Refining a minibinder against a polymerase/histidinol phosphatase domain

The target, from a bacterial polymerase/histidinol phosphatase N-terminal domain-containing protein: MNIINSLGHGDYHLHSSTLSDGLNSIDEIVIRAGLMNYTEIALTDHNREYMDRYGFSARTHYSIIASGRWKNIHNPVRVIFGVEADLLNEKGDICRDIRGVEPEFMVLSCHERIYKGSPGSLKTAYLNAIGRCGPAITLLGHLCAKSLSNELSPKDVQEIVAAANGAGIALELNCANLVNGKTSLPHLRAMLSCCKALYVNSDAHTLHEFQTVRHQGFAYLKENHYPGLLGHEKE

The starting minibinder, 78 residues long: MDDDYDADEVLRNADSLSNDQRMNAAYYLAFSGEPEHGEVVLKLAALILKDSKAEPLSKYLAVKIVAFYRERVAHNQQ

Structure prediction before any mutation:
């Protein structure tokens, strides 16, 4: 398993008040990233279907980003503008745009109130999305969420991970979900057992989460990936 | 919400929560925009704001959460 973003490197799943449901502006997040000595971040605000569903569409100012009018004038942190796309149905349809613009950096996630597929269809939906859109998908967001655990078994997670590995798609340890008890640990262990590339991302909606939760994610990996594995290797 | 923050339970325990726990609960309760969450969101923010040991960032975020809650309530009333 290769961790793509070391603790000090940066964070690739973030939400802003400028573009979706976060509490803090793009500039506040970027200034904080500089104070944290990050090299790079990705702002991956919610897609159009999510934004329409939860009433954030009127506040989204993505045209500023699409026109190149926003620039990082604060620090040398590289800023990627991406999207948290939503899986829509068992055919593998996804919503990946913000105001009609489709960013290249894509976190593909499933939110139960956005997903319109039949009960029991979620594994098929992921496999179809990977097959149809794999080159566009950077990583799968919060695959091990408790909210998905009634739709995906740990074995289903491993099948999705195998397909993602084959397509060059990374997986995510979602640190806010882990800290807030929203991660299914059996599913997380199943994912980590076969994951080839892993992002360790905050999914921060506040600067507090942005500066704190990734430390807890790395602590979990240390406690369970290396020390726990060495404990199990006792013959 | 630790799966689904219970506004009454959080309100009962608000004085015993850490400021980190208060910010977390307040954000997720505010997101709902439910008018009945107003008492708990305002209580959590007030506890952070009156805590002389709270970091400046925590106090700033408490103000932002209250504004966010009011915005969410206004949206739900449309």
């Amino acid at each position: 398993m290769n961790i793509i973003n070391s603790l000090g490197h940066g964070d690739y799943h973030l939400h802003s008040s400028t573009l979706s449901d976060g509490l803090n502006s793009i500039d506040e997040i970027v200034i904080r990233a500089g104070l944290m000595n990050y090299t790079e971040i990705a702002l991956t605000d919610h897609n159009r279907e999510y934004m329409d569903r939860y009433g954030f569409s009127a506040r989204t100012h993505y045209s500023i980003i699409a026109s190149g009018r926003w620039k990082n004038i604060h620090n040398p942190v590289r800023v990627i503008f991406g999207v948290e796309a939503d899986l829509l149905n068992e055919k593998g349809d996804i919503c990946r745009d913000i105001r009609g613009v489709e960013p290249e950096f894509m976190v593909l996630s499933c939110h139960e109130r956005i997903y319109k597929g039949s009960p029991g269809s979620l594994k098929t939906a992921y496999l179809n999305a990977i097959g149809r859109c794999g080159p566009a998908i950077t990583l799968l967001g919060h695959l091990c969420a408790k909210s998905l655990s009634n739709e995906l078994s740990p074995k289903d997670v491993q099948e999705i991970v195998a397909a993602a590995n084959g397509a060059g798609i990374a997986l995510e340890l979602n640190c806010a979900n882990l800290v807030n008890g929203k991660t299914s640990l059996p599913h997380l262990r199943a994912m980590l057992s076969c994951c080839k590339a892993l992002y360790v991302n905050s999914d921060a909606h506040t600067l507090h989460e942005f500066q704190t939760v990734r430390h807890q994610g790395f602590a979990y990996l240390k406690e369970n990936h290396y020390p726990g594995l060495l404990g199990h290797e006792k013959e | 919400m630790d799966d689904d923050y219970d506004a009454d339970e959080v309100l009962r325990n608000a004085d015993s929560l850490s400021n980190d726990q208060r910010m977390n609960a307040a954000y997720y309760l505010a997101f709902s925009g439910e008018p009945e969450h107003g008492e708990v969101v305002l209580k959590l923010a007030a506890l952070i704001l009156k805590d002389s040991k709270a970091e400046p960032l925590s106090k700033y975020l408490a103000v932002k959460i209250v504004a966010f809650y009011r915005e969410r309530v206004a949206h739900n009333q449309q």

The target site offers hydrophobic surface at Leu23, Tyr54, Phe56 and Leu207, alongside polar or charged residues such as Asp21, Glu28, Arg59, Asn180, Lys182 and His208. The binder meets it mainly with helices 2 and 4. All structures and binding effects here are model predictions, so experiments might show something different.

Step 1. Problem: Does D3Y+R72F raise, lower or preserve predicted binding? Solution: It lowers it sharply. On binder helix 4, Phe72 still lies against target Phe56 but cannot make arginine's hydrogen bond to the target's Tyr54 backbone. In the binder's opening loop, Tyr3 reaches target Asn180, while contacts with target His208 fall away elsewhere. Either substitution could be responsible, and the starting design stays.

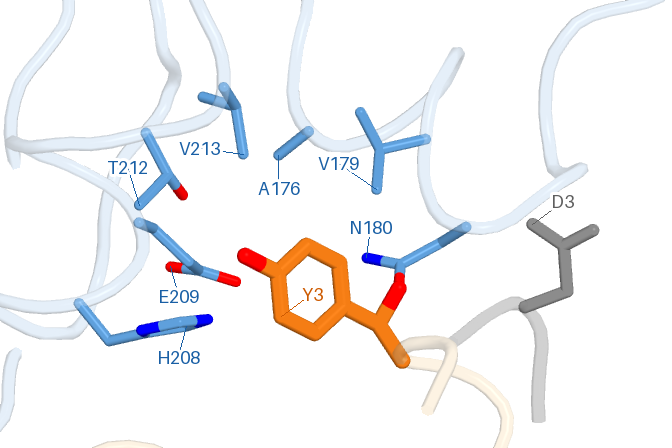
D3Y near target Val179, Asn180 and His208, with the old binder laid onto the new pose, the old side chain gray, the new one orange and target residues blue. Here and below, any dashes link polar atoms that lie close in one sampled model; some don't hold up in repeat predictions, and the text doesn't count them.

Step 2. Problem: Is I65V+F68Q predicted to improve on the running best? Solution: No, it is a large move backward. On binder helix 4, the shorter Val65 only grazes target Leu23, where isoleucine fits closely. Binder Gln68 keeps that leucine contact but loses target Phe56. Thinner cover over this hydrophobic patch is the likely cost.

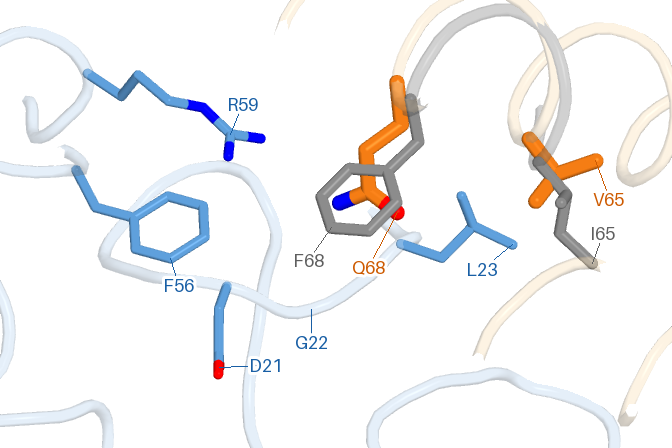
I65V+F68Q beside target Leu23 and Phe56.

Step 3. Problem: Is the D20S variant expected to bind more tightly than the running best? Solution: Yes, it is, and D20S is carried forward. On binder helix 2, Ser20 keeps aspartate's hydrogen bond to target His208 with less bulk and no charge. Binder Tyr5 also gains a hydrogen bond to target Asn180. A small, neutral partner may suit the histidine better.

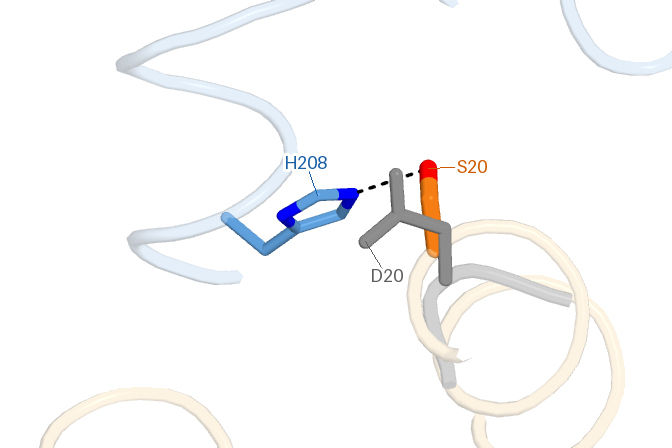
D20S beside target His208.

Step 4. Problem: Does D4Y+R72E bring stronger predicted binding? Solution: No, it weakens greatly. Binder Glu72 gives up target Tyr54 and Phe56 and pairs with target Arg59, which loses its salt bridge to binder Glu71. Binder Phe68 also leaves target Phe56, while loop position 4 trades packing on target Lys182 for a backbone hydrogen bond. The new salt bridge seems merely to replace an old one, leaving the other losses unpaid.

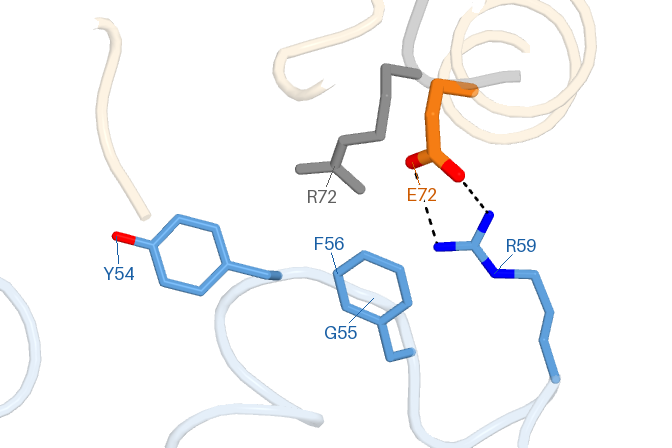
R72E among target Tyr54, Gly55, Phe56 and Arg59.

Step 5. Problem: How does N24V+F68L look for binding? Solution: Poor; modelled binding deteriorates badly. Binder Leu68 holds target Leu23 but, like glutamine earlier, misses target Phe56, suggesting that hydrophobicity without the ring's reach is insufficient. Binder position 24, on helix 2, makes only glancing contact before and after, although a cost from valine cannot be excluded.

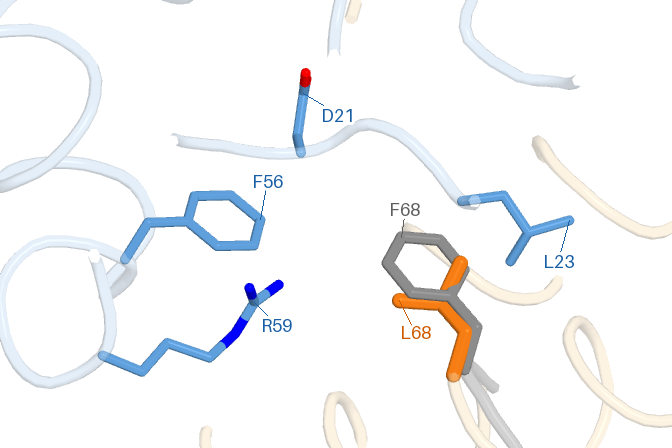
F68L beside target Leu23 and Phe56.

Step 6. Problem: Does D2E compromise predicted binding relative to the running best? Solution: No, it roughly matches it, so binder Asp2 stays. Glutamate keeps this loop position's backbone hydrogen bond to target Lys182. It loses a salt bridge to target Arg113 but also escapes the like charge of target Glu112, and these effects may cancel.

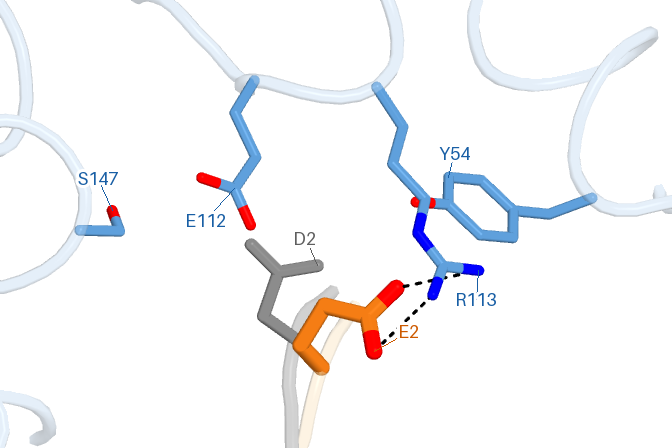
D2E with target Glu112 and Arg113.

Step 7. Problem: Does Y5F raise, lower or preserve computed binding? Solution: It preserves it, and binder Tyr5 remains. Without the hydroxyl, this loop residue loses its hydrogen bond to target Asn180, but the ring rests against that residue and target Lys182. The bond appears replaceable.

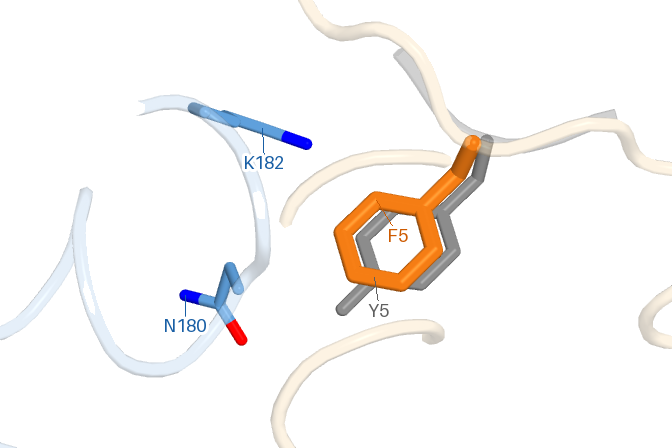
Y5F beside target Asn180 and Lys182.

Step 8. Problem: Is L61I+R72H a predicted improvement on the running best? Solution: No, it is a major setback. On binder helix 4, Ile61 retains leucine's contacts with target Leu207 and His208. Binder His72 touches target Phe56 but lacks the hydrogen bond to the target's Tyr54 backbone. That loss recurs with every replacement of arginine here, making it a suspect, though isoleucine's branching near the backbone could also strain the helix.

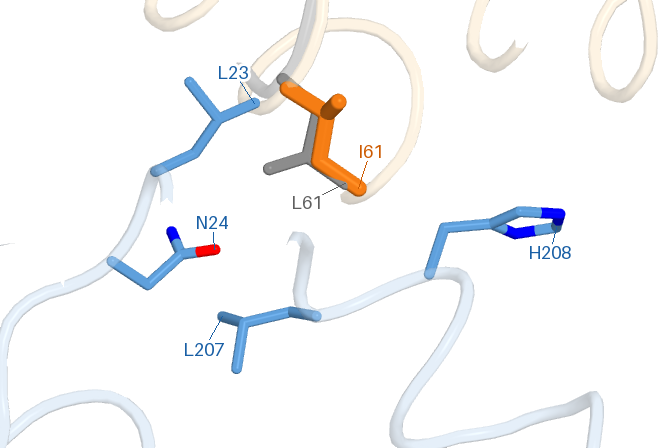
L61I among target Leu23, Leu207 and His208.

Step 9. Problem: Does the Y5W+N13D variant bind more tightly in the model? Solution: No, binding is essentially unchanged, and neither substitution is kept. Binder Trp5 loses the hydrogen bond to target Asn180 and only brushes target Lys182. Binder position 13, on helix 1, has no lasting target contact in either form. Both positions look peripheral.

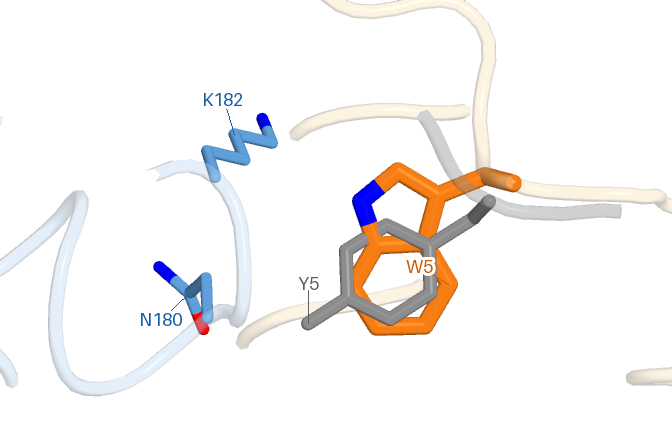
Y5W near target Asn180 and Lys182.

Step 10. Problem: Does M1G+S58M bring stronger binding than the running best? Solution: Yes, stronger binding is predicted, and both join D20S. The binder's first residue gives up its contact with target His205. On binder helix 4, Met58 reaches target His208, whereas serine has no steady contact, and binder Ser20 now nestles against that histidine too. Fuller packing there plausibly explains the gain, but neither substitution is tested alone.

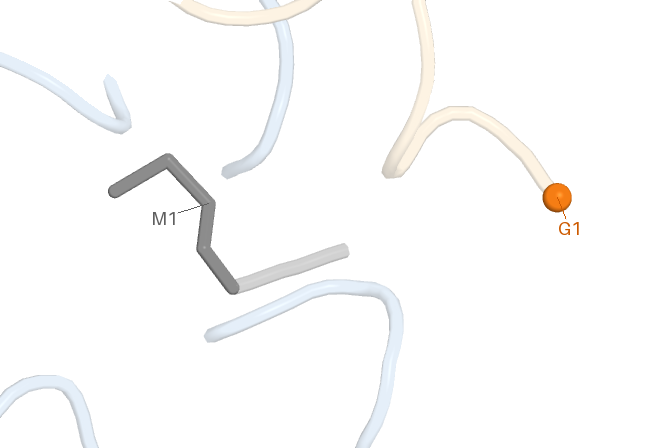
M1G with the old binder laid onto the new pose and no target residue near enough to draw.

Step 11. Problem: How does D3E look for binding? Solution: Unremarkable, with predicted binding about level, so binder Asp3 stays. Glutamate keeps the charge, but the position loses its backbone hydrogen bond to target Lys182 and finds no other steady partner. This loop contact probably contributes little.

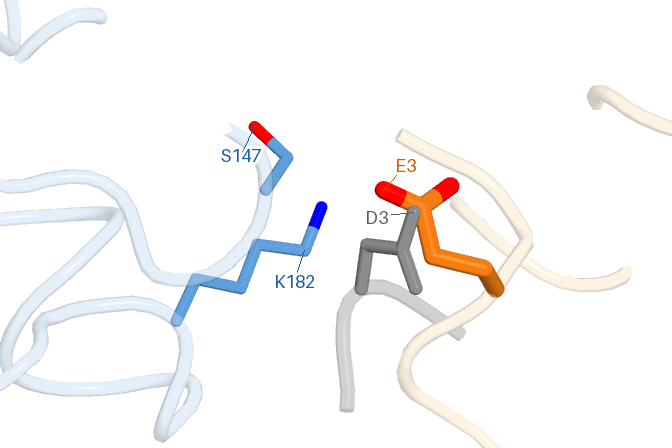
D3E with target Ser147 and Lys182.

Step 12. Problem: Does L61F+F68V compromise predicted binding? Solution: Yes, severely. Binder Leu61 nests among target Leu23, Leu207 and His208, whereas the bulkier phenylalanine lies against target Glu28. Binder Val68 reaches neither Leu23 nor Phe56 on the target, and binder Phe31 loses target Tyr54. One side chain may be too large and the other too small, though their effects cannot be separated.

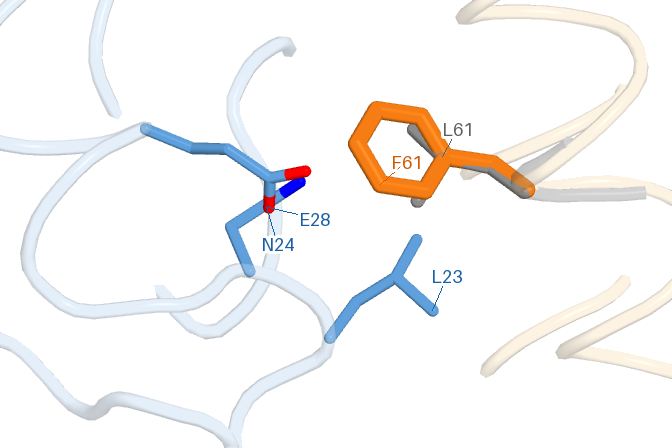
L61F near target Leu23, Asn24 and Glu28, with the old binder laid onto the new pose.

Step 13. Problem: Does N24A+E71Q raise, lower or preserve modelled binding? Solution: It preserves it, and the running best stands. Binder Ala24, like the asparagine, only skims the target. On binder helix 4, neutral Gln71 gives up the salt bridge to target Arg59. That pairing appears dispensable, perhaps because water competes well for surface charges.

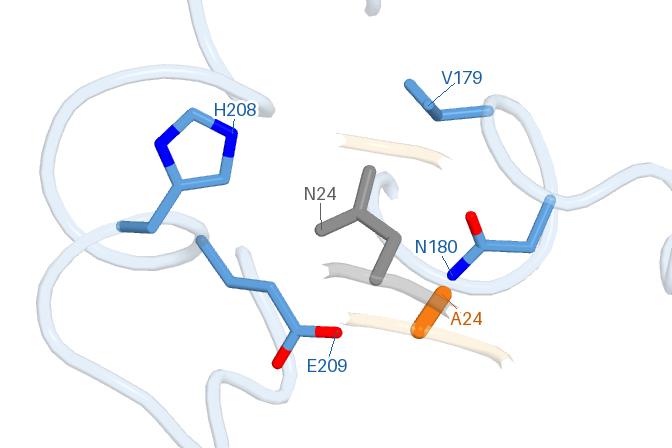
N24A near target Val179, Asn180, His208 and Glu209.

Step 14. Problem: Is Y27S predicted to improve on the running best? Solution: No, it is a move backward. On helix 2, binder Tyr27 hydrogen-bonds to the target's Asp21 backbone and rests on target His205 and Thr206. Serine keeps only a faint touch on the threonine. It also carries a hydroxyl, but presumably lacks the reach and packing surface that the ring provides.

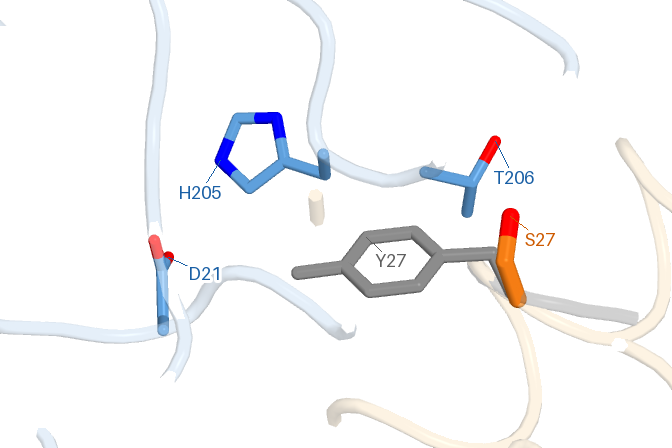
Y27S with target Asp21, His205 and Thr206.

Step 15. Problem: Is the L57I variant expected to bind more tightly? Solution: No, binding is essentially unchanged, so binder Leu57 remains. Either side chain at this helix 4 position sits against target Leu207, suggesting that the contact tolerates a change in branching.

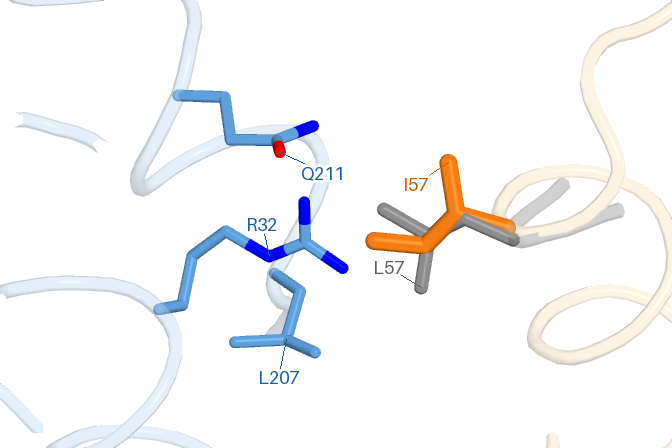
L57I among target Arg32, Leu207 and Gln211.

The best design overall carries M1G+D20S+S58M. It is predicted to bind better than the start, and its interface is modelled with confidence.

Its sequence: GDDDYDADEVLRNADSLSNSQRMNAAYYLAFSGEPEHGEVVLKLAALILKDSKAEPLMKYLAVKIVAFYRERVAHNQQ

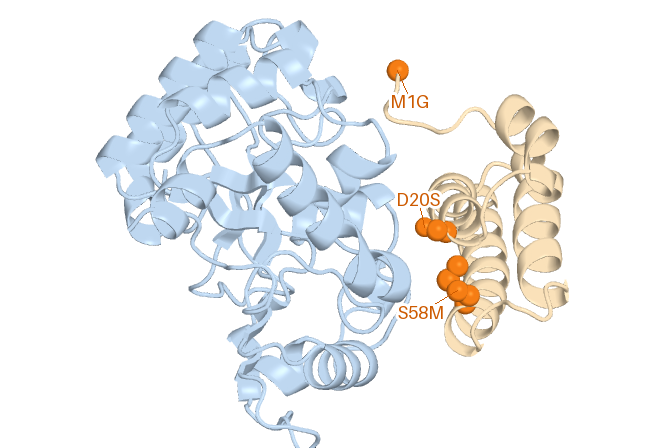
The final complex, with the target pale blue, the binder pale orange and the side chains changed by M1G+D20S+S58M as orange spheres.

So what does this target want? The predictions favor hydrophobic cover over target Leu23, Phe56 and Leu207, supplied by aliphatic side chains at binder positions 57, 61 and 65 and an aromatic ring at 68. They also favor side chains long enough to hydrogen-bond to the target backbone: binder Tyr27 and Arg72. The case for Tyr27 comes from a single substitution, while those for binder positions 61, 65, 68 and 72 rest on paired changes. Around target His208, the preferred arrangement is a small, neutral hydrogen-bonding residue at binder position 20 and, probably, a long hydrophobic one at 58.

The predictions tolerate several changes in the binder's opening loop, as well as removal of the charge at its position 71. They argue against shrinking binder Tyr27 or Phe68, replacing Arg72, or putting a bulky ring at 61, even when a new contact appears in exchange.